Antibody substitutions at an aldolase surface

An arginine stands out on a largely helical patch of a bacterial enzyme, with glutamates and aspartates for neighbours. The enzyme, 4-hydroxy-2-oxoglutarate aldolase (also called 2-dehydro-3-deoxyphosphogluconate aldolase), is the target, and the binder is an antibody Fv. All structures and binding effects described here are computed, and none is measured.

Target sequence: MKNREHIKSELLERKISAIIRTDNQKVAEQAMQAAVDGGFRVVEFTLTTPGSLNLITQFRENDDLIVGAGTVMSPTIVQEAVEAGAQFLVSPVCNVDVIQEAEKLDVVSIPGTFTATEMETAHRAGADFVKLFPAPANVAEYIRFILAPLPYLKIFPTSGVNLDNMLDVLQAGAAGTGFVRPLFDPEMIRNKNYDGIRQRAEAIVERLASL

Starting design: VH: EVQLQESGPSLVKPSQTLSLTCSVTGDSIDKRRYSWIRKFPGNKLEYMGYIEKYDYTYYHPSLKSRISITRDTSKNQYYLQLNSVTTEDTATYYCASGMGSVWGAGTTVTVSS VL: DIVLTQSPATLSVTPGDSVSLSCRASQSNYYLLHWYQQKSHESPRLLIKYASELESGIPSRFSGSGSGTDFTLSINSVETEDFGMYFCQQRNYRRPTFGGGTKLEIK

In silico complex, binder last:
């Protein structure tokens, strides 16, 4: 069984991911470590974050984690992220060249989509998941409508999922969901309140366990 | 505390296969990367390759035609096999956690007739 | 591969001296640069991670600095147990490479 298939299975099992984008490498490191301490095991560093490739390599040394790169915008960047140890690649758009390069390198891809056509385009190009980004106001209902005719899609909403709606989103059939601001609260990041981030991570993990 | 110990022959004839075992205590070998590194006479270090989760392996390109790294999680051991050795393979062989976080004591292997 | 050139090859000092060991990379590896000590008849020991982060249990007289292609390991007031070989390592995820080493010996 290929490594990509193992990673896909881990993502499906774990359901939730922590996604960090900051302008400071040390803050990104400490905030993500707080999310891990709170129970997150799937972590994503956006490549717009300073030192993100180094952070990917660093966090890959913890084999309990699944580590990915976000904002992957070209085949060259796919190669760099994979060389740094990224196990899954996330992008804000559906770029077929990025999807195909990830498949060639045996790495999971999660391209950004919004419409059924974009999701189907990504799926046909070989994407392992389709990111729903940004998540719409009625995200659970949106997912149900898409999955009714396209039940094979593995939809991964981000930027609109929080403690209040996460169970509804998963019960609607989402393959998993990513947490940005509901986990990495901008005020907590500014104040370096890593204990607060850990407590939020714990709350999200506890909510997931209630399913 | 993680501890690693290499075992195997100290003398191997040219053209034969070098086989080494690394025994690990204090950690489960299926949880993280484990590596083989060798030190040649003259103090040159070479990172030979690794095995990690899901039995994924990576080998230095200069060795990939004749190297194999495997593991037995029930014994908490991992192994190096280096085929078709020459005198240039004479070195001290180390097992290591990660990329060199903790090292074994090393075992010196001489390749000669 | 990224080639690491260490200098000097040998450094002879008296205990109490402060010293600096150099590692130059053939191309930038950001700060994924690590330092190791290997004493006679011992295995290598990790000293410094990511150019400047001191490994747990390592005395504070050791420090690392540098970025890009030029890196330095500093020992403030060398002690008798510090004599031995010092290696730098760059940590590309798949193909780490090592420098040729600097021997720190007693004068």
């Amino acid at each position: 069984m290929k490594n990509r298939e193992h990673i896909k299975s881990e993502l499906l099992e774990r359901k939730i991911s922590a996604i960090i984008r900051t302008d400071n490498q040390k803050v990104a490191e400490q905030a993500m470590q707080a999310a891990v301490d709170g129970g997150f095991r799937v972590v994503e560093f956006t490549l717009t974050t300073p030192g993100s490739l180094n952070l990917i390599t660093q966090f890959r040394e913890n084999d309990d984690l699944i580590v990915g790169a976000g904002t992957v915008m070209s085949p060259t960047i796919v190669q760099e992220a994979v060389e740094a140890g990224a196990q899954f690649l996330v992008s804000p758009v559906c770029n077929v060249d990025v999807i195909q390069e990830a498949e060639k390198l045996d790495v999971v891809s999660i391209p950004g989509t919004f419409t059924a056509t974009e999701m189907e385009t990504a799926h046909r190009a070989g994407a392992d998941f389709v990111k729903l980004f940004p998540a719409p106001a009625n995200v659970a209902e949106y997912i149900r409508f898409i999955l009714a005719p396209l039940p094979y899609l593995k939809i991964f909403p981000t930027s609109g999922v929080n403690l209040d709606n996460m169970l509804d989103v998963l019960q609607a059939g989402a393959a998993g969901t990513g947490f940005v601001r509901p986990l990495f609260d901008p005020e907590m990041i500014r104040n370096k309140n890593y204990d607060g981030i850990r407590q939020r991570a714990e709350a999200i993990v506890e909510r997931l366990a209630s399913l | 505390e993680v501890q690693l110990q290499e075992s195997g022959p100290s003398l191997v004839k040219p053209s034969q296969t070098l086989s080494l075992t690394c025994s690990v205590t204090g950690d489960s070998i299926d949880k993280r990367r484990y590596s083989w590194i060798r030190k040649f006479p003259g103090n040159k270090l070479e990172y030979m390759g690794y095995i990690e989760k899901y039995d994924y392996t990576y080998y230095h390109p200069s060795l990939k035609s004749r190297i194999s790294i495997t593991r037995d999680t029930s014994k908490n051991q991992y192994y190096l096999q280096l085929n078709s050795v020459t005198t240039e393979d004479t070195a001290t062989y180390y097992c290591a956690s990660g990329m060199g976080s903790v090292w074994g004591a090393g075992t010196t292997v001489t390749v000669s007739s | 591969d990224i080639v690491l050139t260490q200098s000097p090859a040998t450094l002879s000092v008296t205990p109490g001296d402060s010293v600096s060991l150099s590692c130059r990379a053939s191309q930038s590896n950001y700060y994924l640069l690590h330092w190791y000590q290997q004493k006679s008849h011992e295995s290598p020991r990790l000293l410094i991670k990511y150019a400047s982060e001191l490994e747990s249990g390592i005395p504070s007289r050791f420090s690392g600095s540098g970025s890009g292609t030029d890196f330095t390991l500093s020992i403030n007031s060398v002690e008798t147990e510090d004599f031995g070989m010092y290696f730098c390592q760059q940590r590309n995820y798949r193909r780490p490479t090592f420098g040729g080493g600097t021997k720190l010996e007693i004068k």

Antibody residues carry H: for the heavy chain or L: for the light chain, and target residues have no prefix. Numbering runs sequentially along each chain and follows no antibody scheme.

In the starting model, that arginine, Arg60, forms a salt bridge with H:Glu52 and a hydrogen bond with L:Tyr93. Next to it, Glu61 pairs with L:Arg91 and hydrogen-bonds to L:Tyr50. The first heavy-chain loop, CDR-H1, lies against Asp63, while H:Tyr54 reaches His6 and Glu10.

1. What happens when CDR-H1 receives H:Arg32Asn and H:Arg33Lys? The pair is predicted to strengthen binding. H:Arg32 rests against Asp63, whereas the shorter asparagine only grazes it. H:Lys33 keeps the backbone hydrogen bond to Asp63, adds a salt bridge with it and bonds to the backbone of Arg60, though this brings two positive charges close. Elsewhere, H:Lys53 pairs with Glu10, and L:Tyr93 loses its hydrogen bond to Arg60. The new charge pairs may explain the gain, but neither substitution can be credited alone. Both are carried forward.

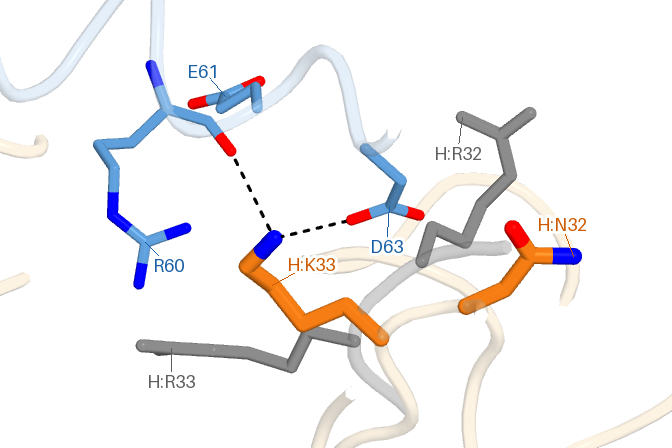
H:Arg32Asn and H:Arg33Lys near Arg60, Glu61 and Asp63, with old side chains in gray, new ones in orange and target residues in blue. Each close-up shows one of several predicted models, with close polar atoms joined by dashes; only those that persist from model to model count as bonds in the text.

2. How does a mutant with H:Tyr50Glu in CDR-H2 and L:Arg95Lys in CDR-L3 fare? It scores far below the best design so far. H:Tyr50 only brushes Arg60, and the glutamate finds no stable partner. L:Lys95 preserves the arginine's salt bridge with Glu83, and L:Tyr31 gains a hydrogen bond to Gln58. These contacts do little to explain the drop. An unpaired negative charge facing an acidic surface is a plausible cause. Neither substitution is kept.

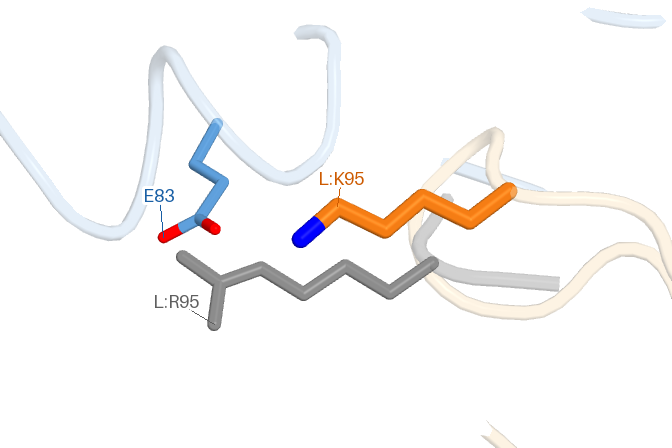
L:Arg95Lys, shown with the target's Glu83.

3. What is the effect of H:Tyr56Ile in CDR-H2? Predicted binding is essentially unchanged. Tyrosine and isoleucine both lie against Asn3, which suggests that this contact needs neither an aromatic ring nor a hydroxyl group. The tyrosine stays.

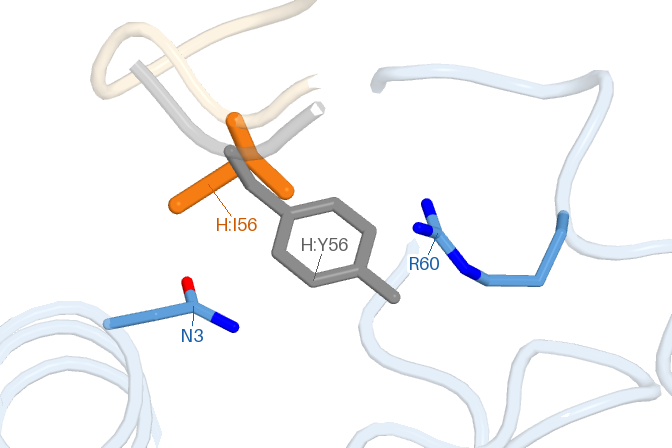
H:Tyr56Ile, shown with the target's Asn3 and Arg60.

4. What follows from H:Asn32His in CDR-H1? It is predicted to strengthen binding greatly. Where asparagine hardly reaches Asp63, histidine lies against it and forms a hydrogen bond. An imidazole ring offers both a flat surface and a donor for a carboxylate, which probably suits this spot. Further off, H:Lys31 pairs with Asp64, L:Leu32 meets Thr57 and L:Tyr93 regains its bond to Arg60. H:Lys33 gives up its bonds to Asp63 but no longer crowds the charge of Arg60. This mutant becomes the best design so far.

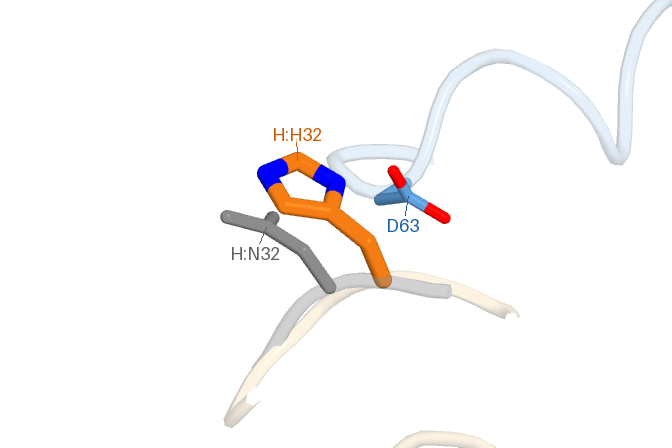
H:Asn32His, shown with the target's Asp63.

5. How does the design respond to L:Leu32Phe in CDR-L1? The mutant scores below the best design so far. Leucine sits against Asn54 and Thr57, while the larger ring touches Thr57 and Gln58. H:Lys31 loses its salt bridge with Asp64, H:His32 no longer packs against Asp63, and L:Tyr93 leaves Thr57, although H:Lys33 gains hydrogen bonds. With its present neighbours, the ring seems to shift the fit of both chains. Leucine is retained.

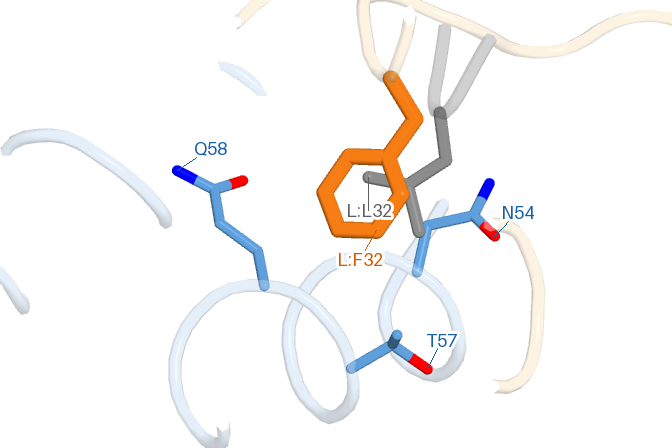
L:Leu32Phe, shown with the target's Asn54, Thr57 and Gln58.

6. What comes of combining H:His32Leu with L:Tyr93Glu in CDR-L3? This mutant scores far below the best design so far, and its position on the target cannot be modelled reliably. Leucine cannot supply histidine's hydrogen bond to Asp63. Glutamate lacks the ring with which L:Tyr93 covers Thr57, Arg60, Ala84 and Gly85. Either loss could be responsible, and both substitutions are dropped.

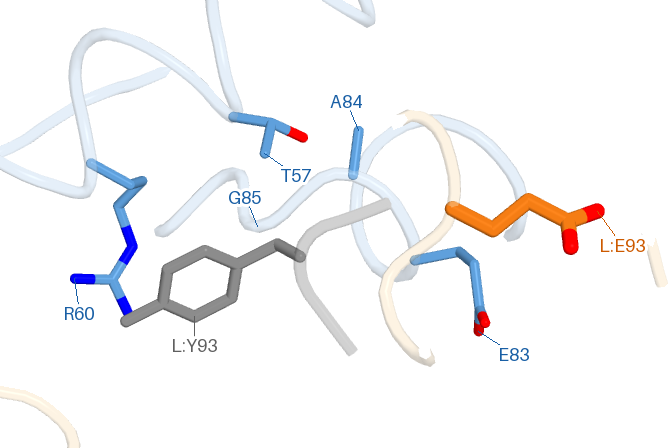
L:Tyr93Glu, with the mutant superimposed on the earlier design's pose, near Thr57, Arg60, Glu83, Ala84 and Gly85.

7. Where do L:Tyr30Trp in CDR-L1 and L:Arg95Lys leave the design? It scores about level with the best design so far. Tryptophan keeps the tyrosine's contact with Gly51 but not the one with Gln25. L:Lys95 forms a salt bridge with Glu83, which the arginine now only skims, while H:Lys31 loses its pairing with Asp64. Gains and losses may cancel, and neither substitution is adopted. Lysine appears tolerable here, which points toward H:Tyr50Glu as the trouble in mutant 2.

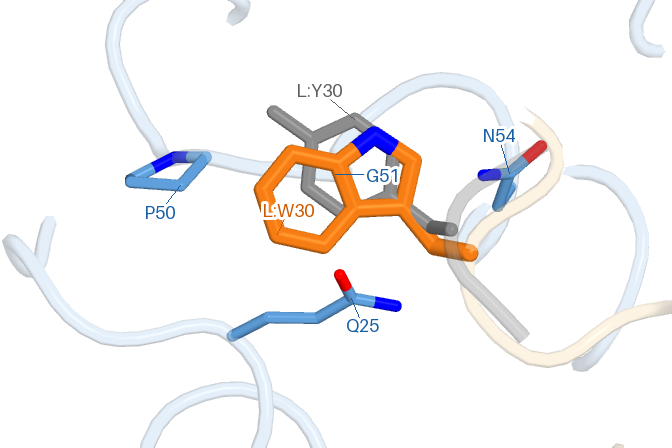
L:Tyr30Trp, shown with the target's Gln25, Pro50, Gly51 and Asn54.

8. What do L:Arg94Pro and L:Arg95Ser do together in CDR-L3? They are predicted to weaken binding sharply. L:Arg94 lies against Val82 and Glu83 and makes a backbone-to-backbone hydrogen bond with Glu83, which L:Arg95 touches lightly. Neither replacement holds a lasting contact, and L:Tyr30 and L:Leu32 lose packing too. Proline has no backbone NH and restricts loop shape, and the pair removes two positive charges beside a glutamate. Any of these could contribute. Both arginines stay.

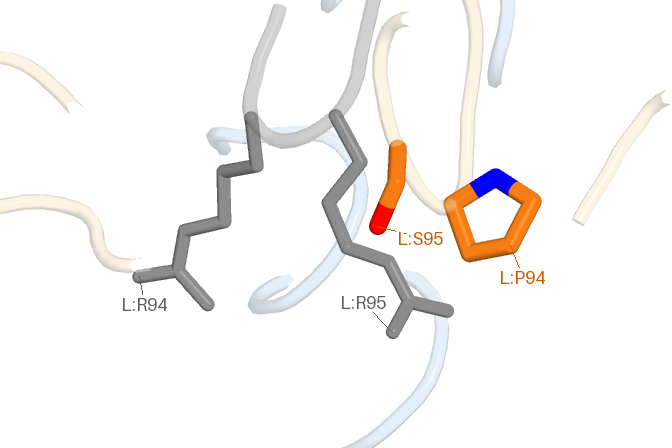
L:Arg94Pro and L:Arg95Ser, with the old binder superimposed on the new pose and no target residue near enough to draw.

9. What results from pairing L:Tyr30Lys with L:Leu32Phe? The mutant scores above the best design so far. Position L:30 trades packing on Gln25 and Gly51 for a salt bridge with Glu80. L:Phe32 lies against Asn54 and forms a backbone hydrogen bond with it, leaving the leucine's contact with Thr57 behind. H:Met99 in CDR-H3 now meets Thr57, and H:Lys31 packs against Asp63. Since the phenylalanine alone scores lower in mutant 5, the lysine appears to make the difference, by itself or by helping the ring settle differently. Both substitutions are carried forward.

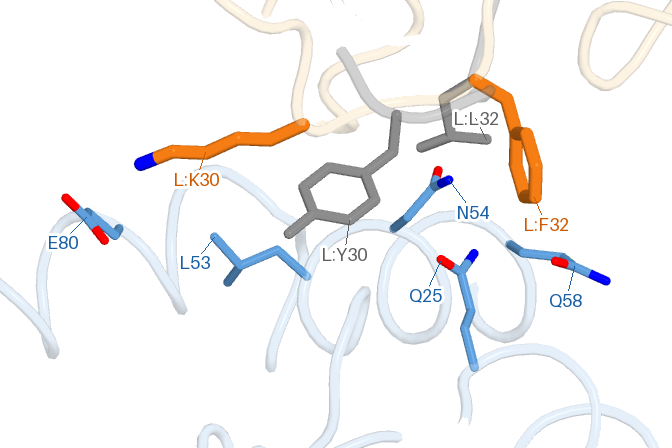
L:Tyr30Lys and L:Leu32Phe, with the old binder superimposed on the new pose, near Gln25, Leu53, Asn54, Gln58 and Glu80.

10. How do H:His32Arg and L:Arg94Ser affect the interface? Together they are predicted to weaken binding considerably. Despite its opposite charge, arginine scarcely touches Asp63, and the histidine's hydrogen bond disappears. Serine still meets Glu83 but loses the backbone bond and the contact with Val82. H:Met99 also leaves Thr57 and Glu61. The blame cannot be divided, but charge alone seems a poor stand-in for a well-placed donor. Neither substitution is kept.

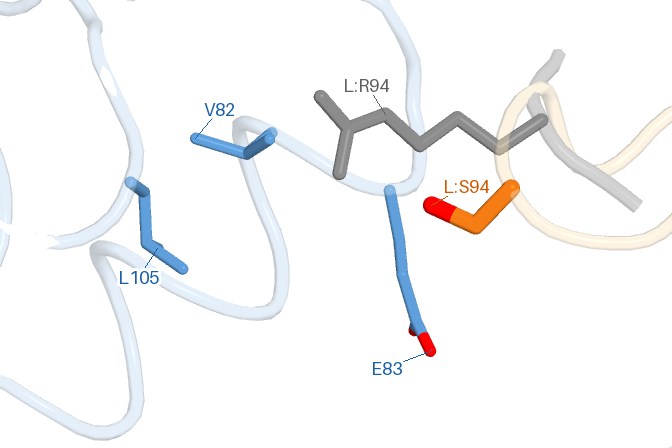
L:Arg94Ser, shown with the target's Val82, Glu83 and Leu105.

11. What happens with H:Glu52Asp and H:Tyr56Asn in CDR-H2? The mutant scores far below the best design so far and yields no dependable model of the complex. Aspartate is one carbon shorter than glutamate and may fail to reach Arg60. Asparagine offers less nonpolar surface to Asn3 than tyrosine or isoleucine. The tolerance seen in mutant 3 makes the salt bridge the likelier cause, without proving it. Both are discarded.

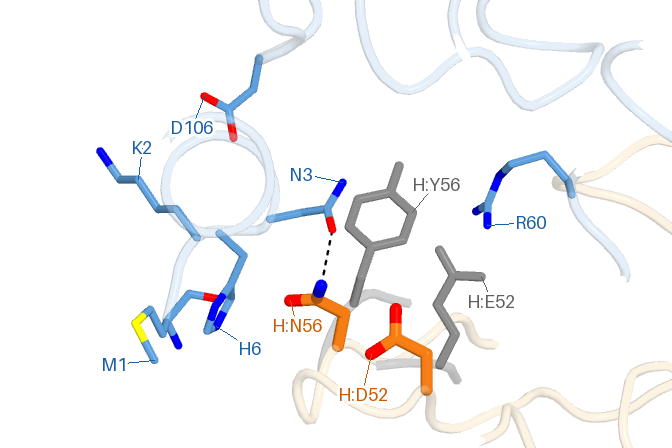
H:Glu52Asp and H:Tyr56Asn, shown with the target's Met1, Lys2, Asn3, His6, Arg60 and Asp106.

12. What is the effect of L:Lys30Arg? It is predicted to weaken binding greatly. Lysine pairs with Glu80, whereas arginine makes only a glancing contact with Asn54. H:Lys31 also loses Asp63 and Asp64, and H:Met99 loses Thr57. The charge is the same, so the broader guanidinium group probably cannot take up the lysine's position. Lysine remains.

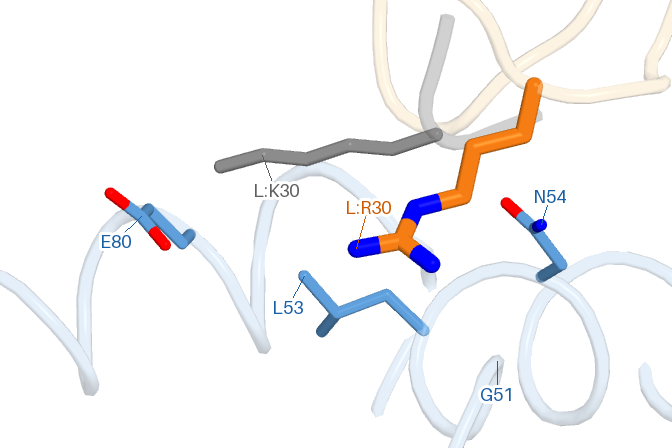
L:Lys30Arg, shown with the target's Gly51, Leu53, Asn54 and Glu80.

13. How does a mutant carrying H:Met99Thr and L:Tyr93Gln compare? It scores far below the best design so far, and its placement on the target is uncertain. Threonine is probably too short to span Thr57 and Glu61 as methionine does. Glutamine can form hydrogen bonds but lacks the tyrosine's broad face for Thr57, Arg60, Ala84 and Gly85. As in mutant 6, the tyrosine is not replaced alone, so its share is unknown. Neither substitution is adopted.

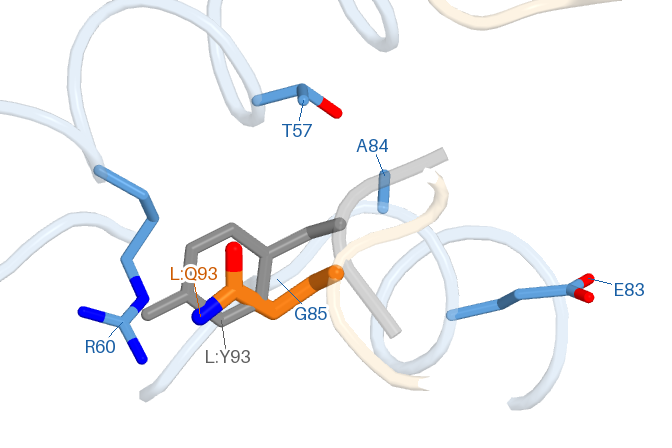
L:Tyr93Gln, shown with the target's Thr57, Arg60, Glu83, Ala84 and Gly85.

14. What follows from L:Phe32Trp together with L:Tyr50Phe in CDR-L2? The pair is predicted to weaken binding markedly. Tryptophan keeps the contacts with Asn54, reaches Gln25 and hydrogen-bonds to Gln58. L:Phe50 still lies against Gln58 but, lacking a hydroxyl, loses the bond to Glu61. H:Lys31 also stops packing against Asp63. The lost hydrogen bond may outweigh the new contacts, or the bulkier ring may strain the fit. Both are dropped.

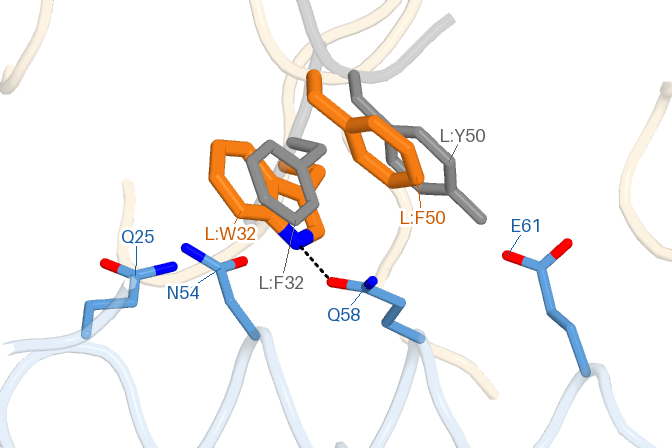
L:Phe32Trp and L:Tyr50Phe, shown with the target's Gln25, Asn54, Gln58 and Glu61.

The best design overall is mutant 9, which carries H:Arg32His, H:Arg33Lys, L:Tyr30Lys and L:Leu32Phe. It scores far above the start, and its interface is modelled with confidence.

Final design: VH: EVQLQESGPSLVKPSQTLSLTCSVTGDSIDKHKYSWIRKFPGNKLEYMGYIEKYDYTYYHPSLKSRISITRDTSKNQYYLQLNSVTTEDTATYYCASGMGSVWGAGTTVTVSS VL: DIVLTQSPATLSVTPGDSVSLSCRASQSNKYFLHWYQQKSHESPRLLIKYASELESGIPSRFSGSGSGTDFTLSINSVETEDFGMYFCQQRNYRRPTFGGGTKLEIK

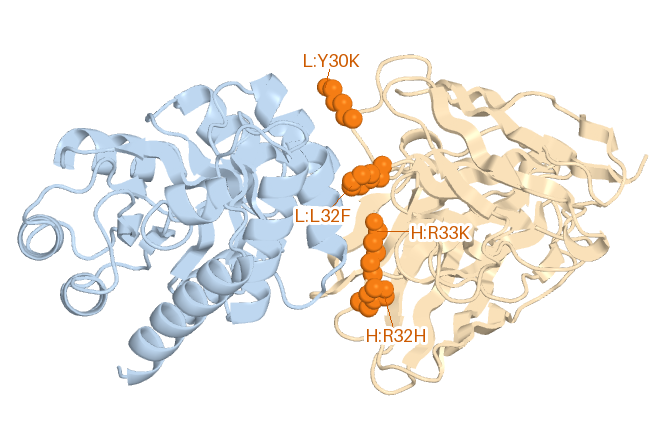
The whole final complex, with the target in pale blue, the binder in pale orange and side chains that differ from the start as orange spheres.

The predictions favor a binder that meets this target's acidic residues with precisely placed partners. The clearest preferences, each tested by a single substitution, are histidine over asparagine at H:32, facing Asp63, and lysine over arginine at L:30, facing Glu80. H:Lys31, H:Lys53 and L:Arg91 pair with Asp64, Glu10 and Glu61 in the model, though none is varied.

Paired substitutions suggest keeping a full-length glutamate at H:52 for Arg60, a tyrosine at L:93 across Thr57, Arg60, Ala84 and Gly85, and a tyrosine hydroxyl at L:50 for Glu61. They also favor a long nonpolar side chain at H:99 and arginine at L:94, with its backbone bond to Glu83. Phenylalanine at L:32 is favored only in the company of L:Lys30, while H:56 accepts isoleucine and L:95 appears to accept lysine.

The predictions argue against an unpaired acid at H:50, proline at L:94, shortening the side chains that span the interface, and assuming that residues of the same charge are interchangeable.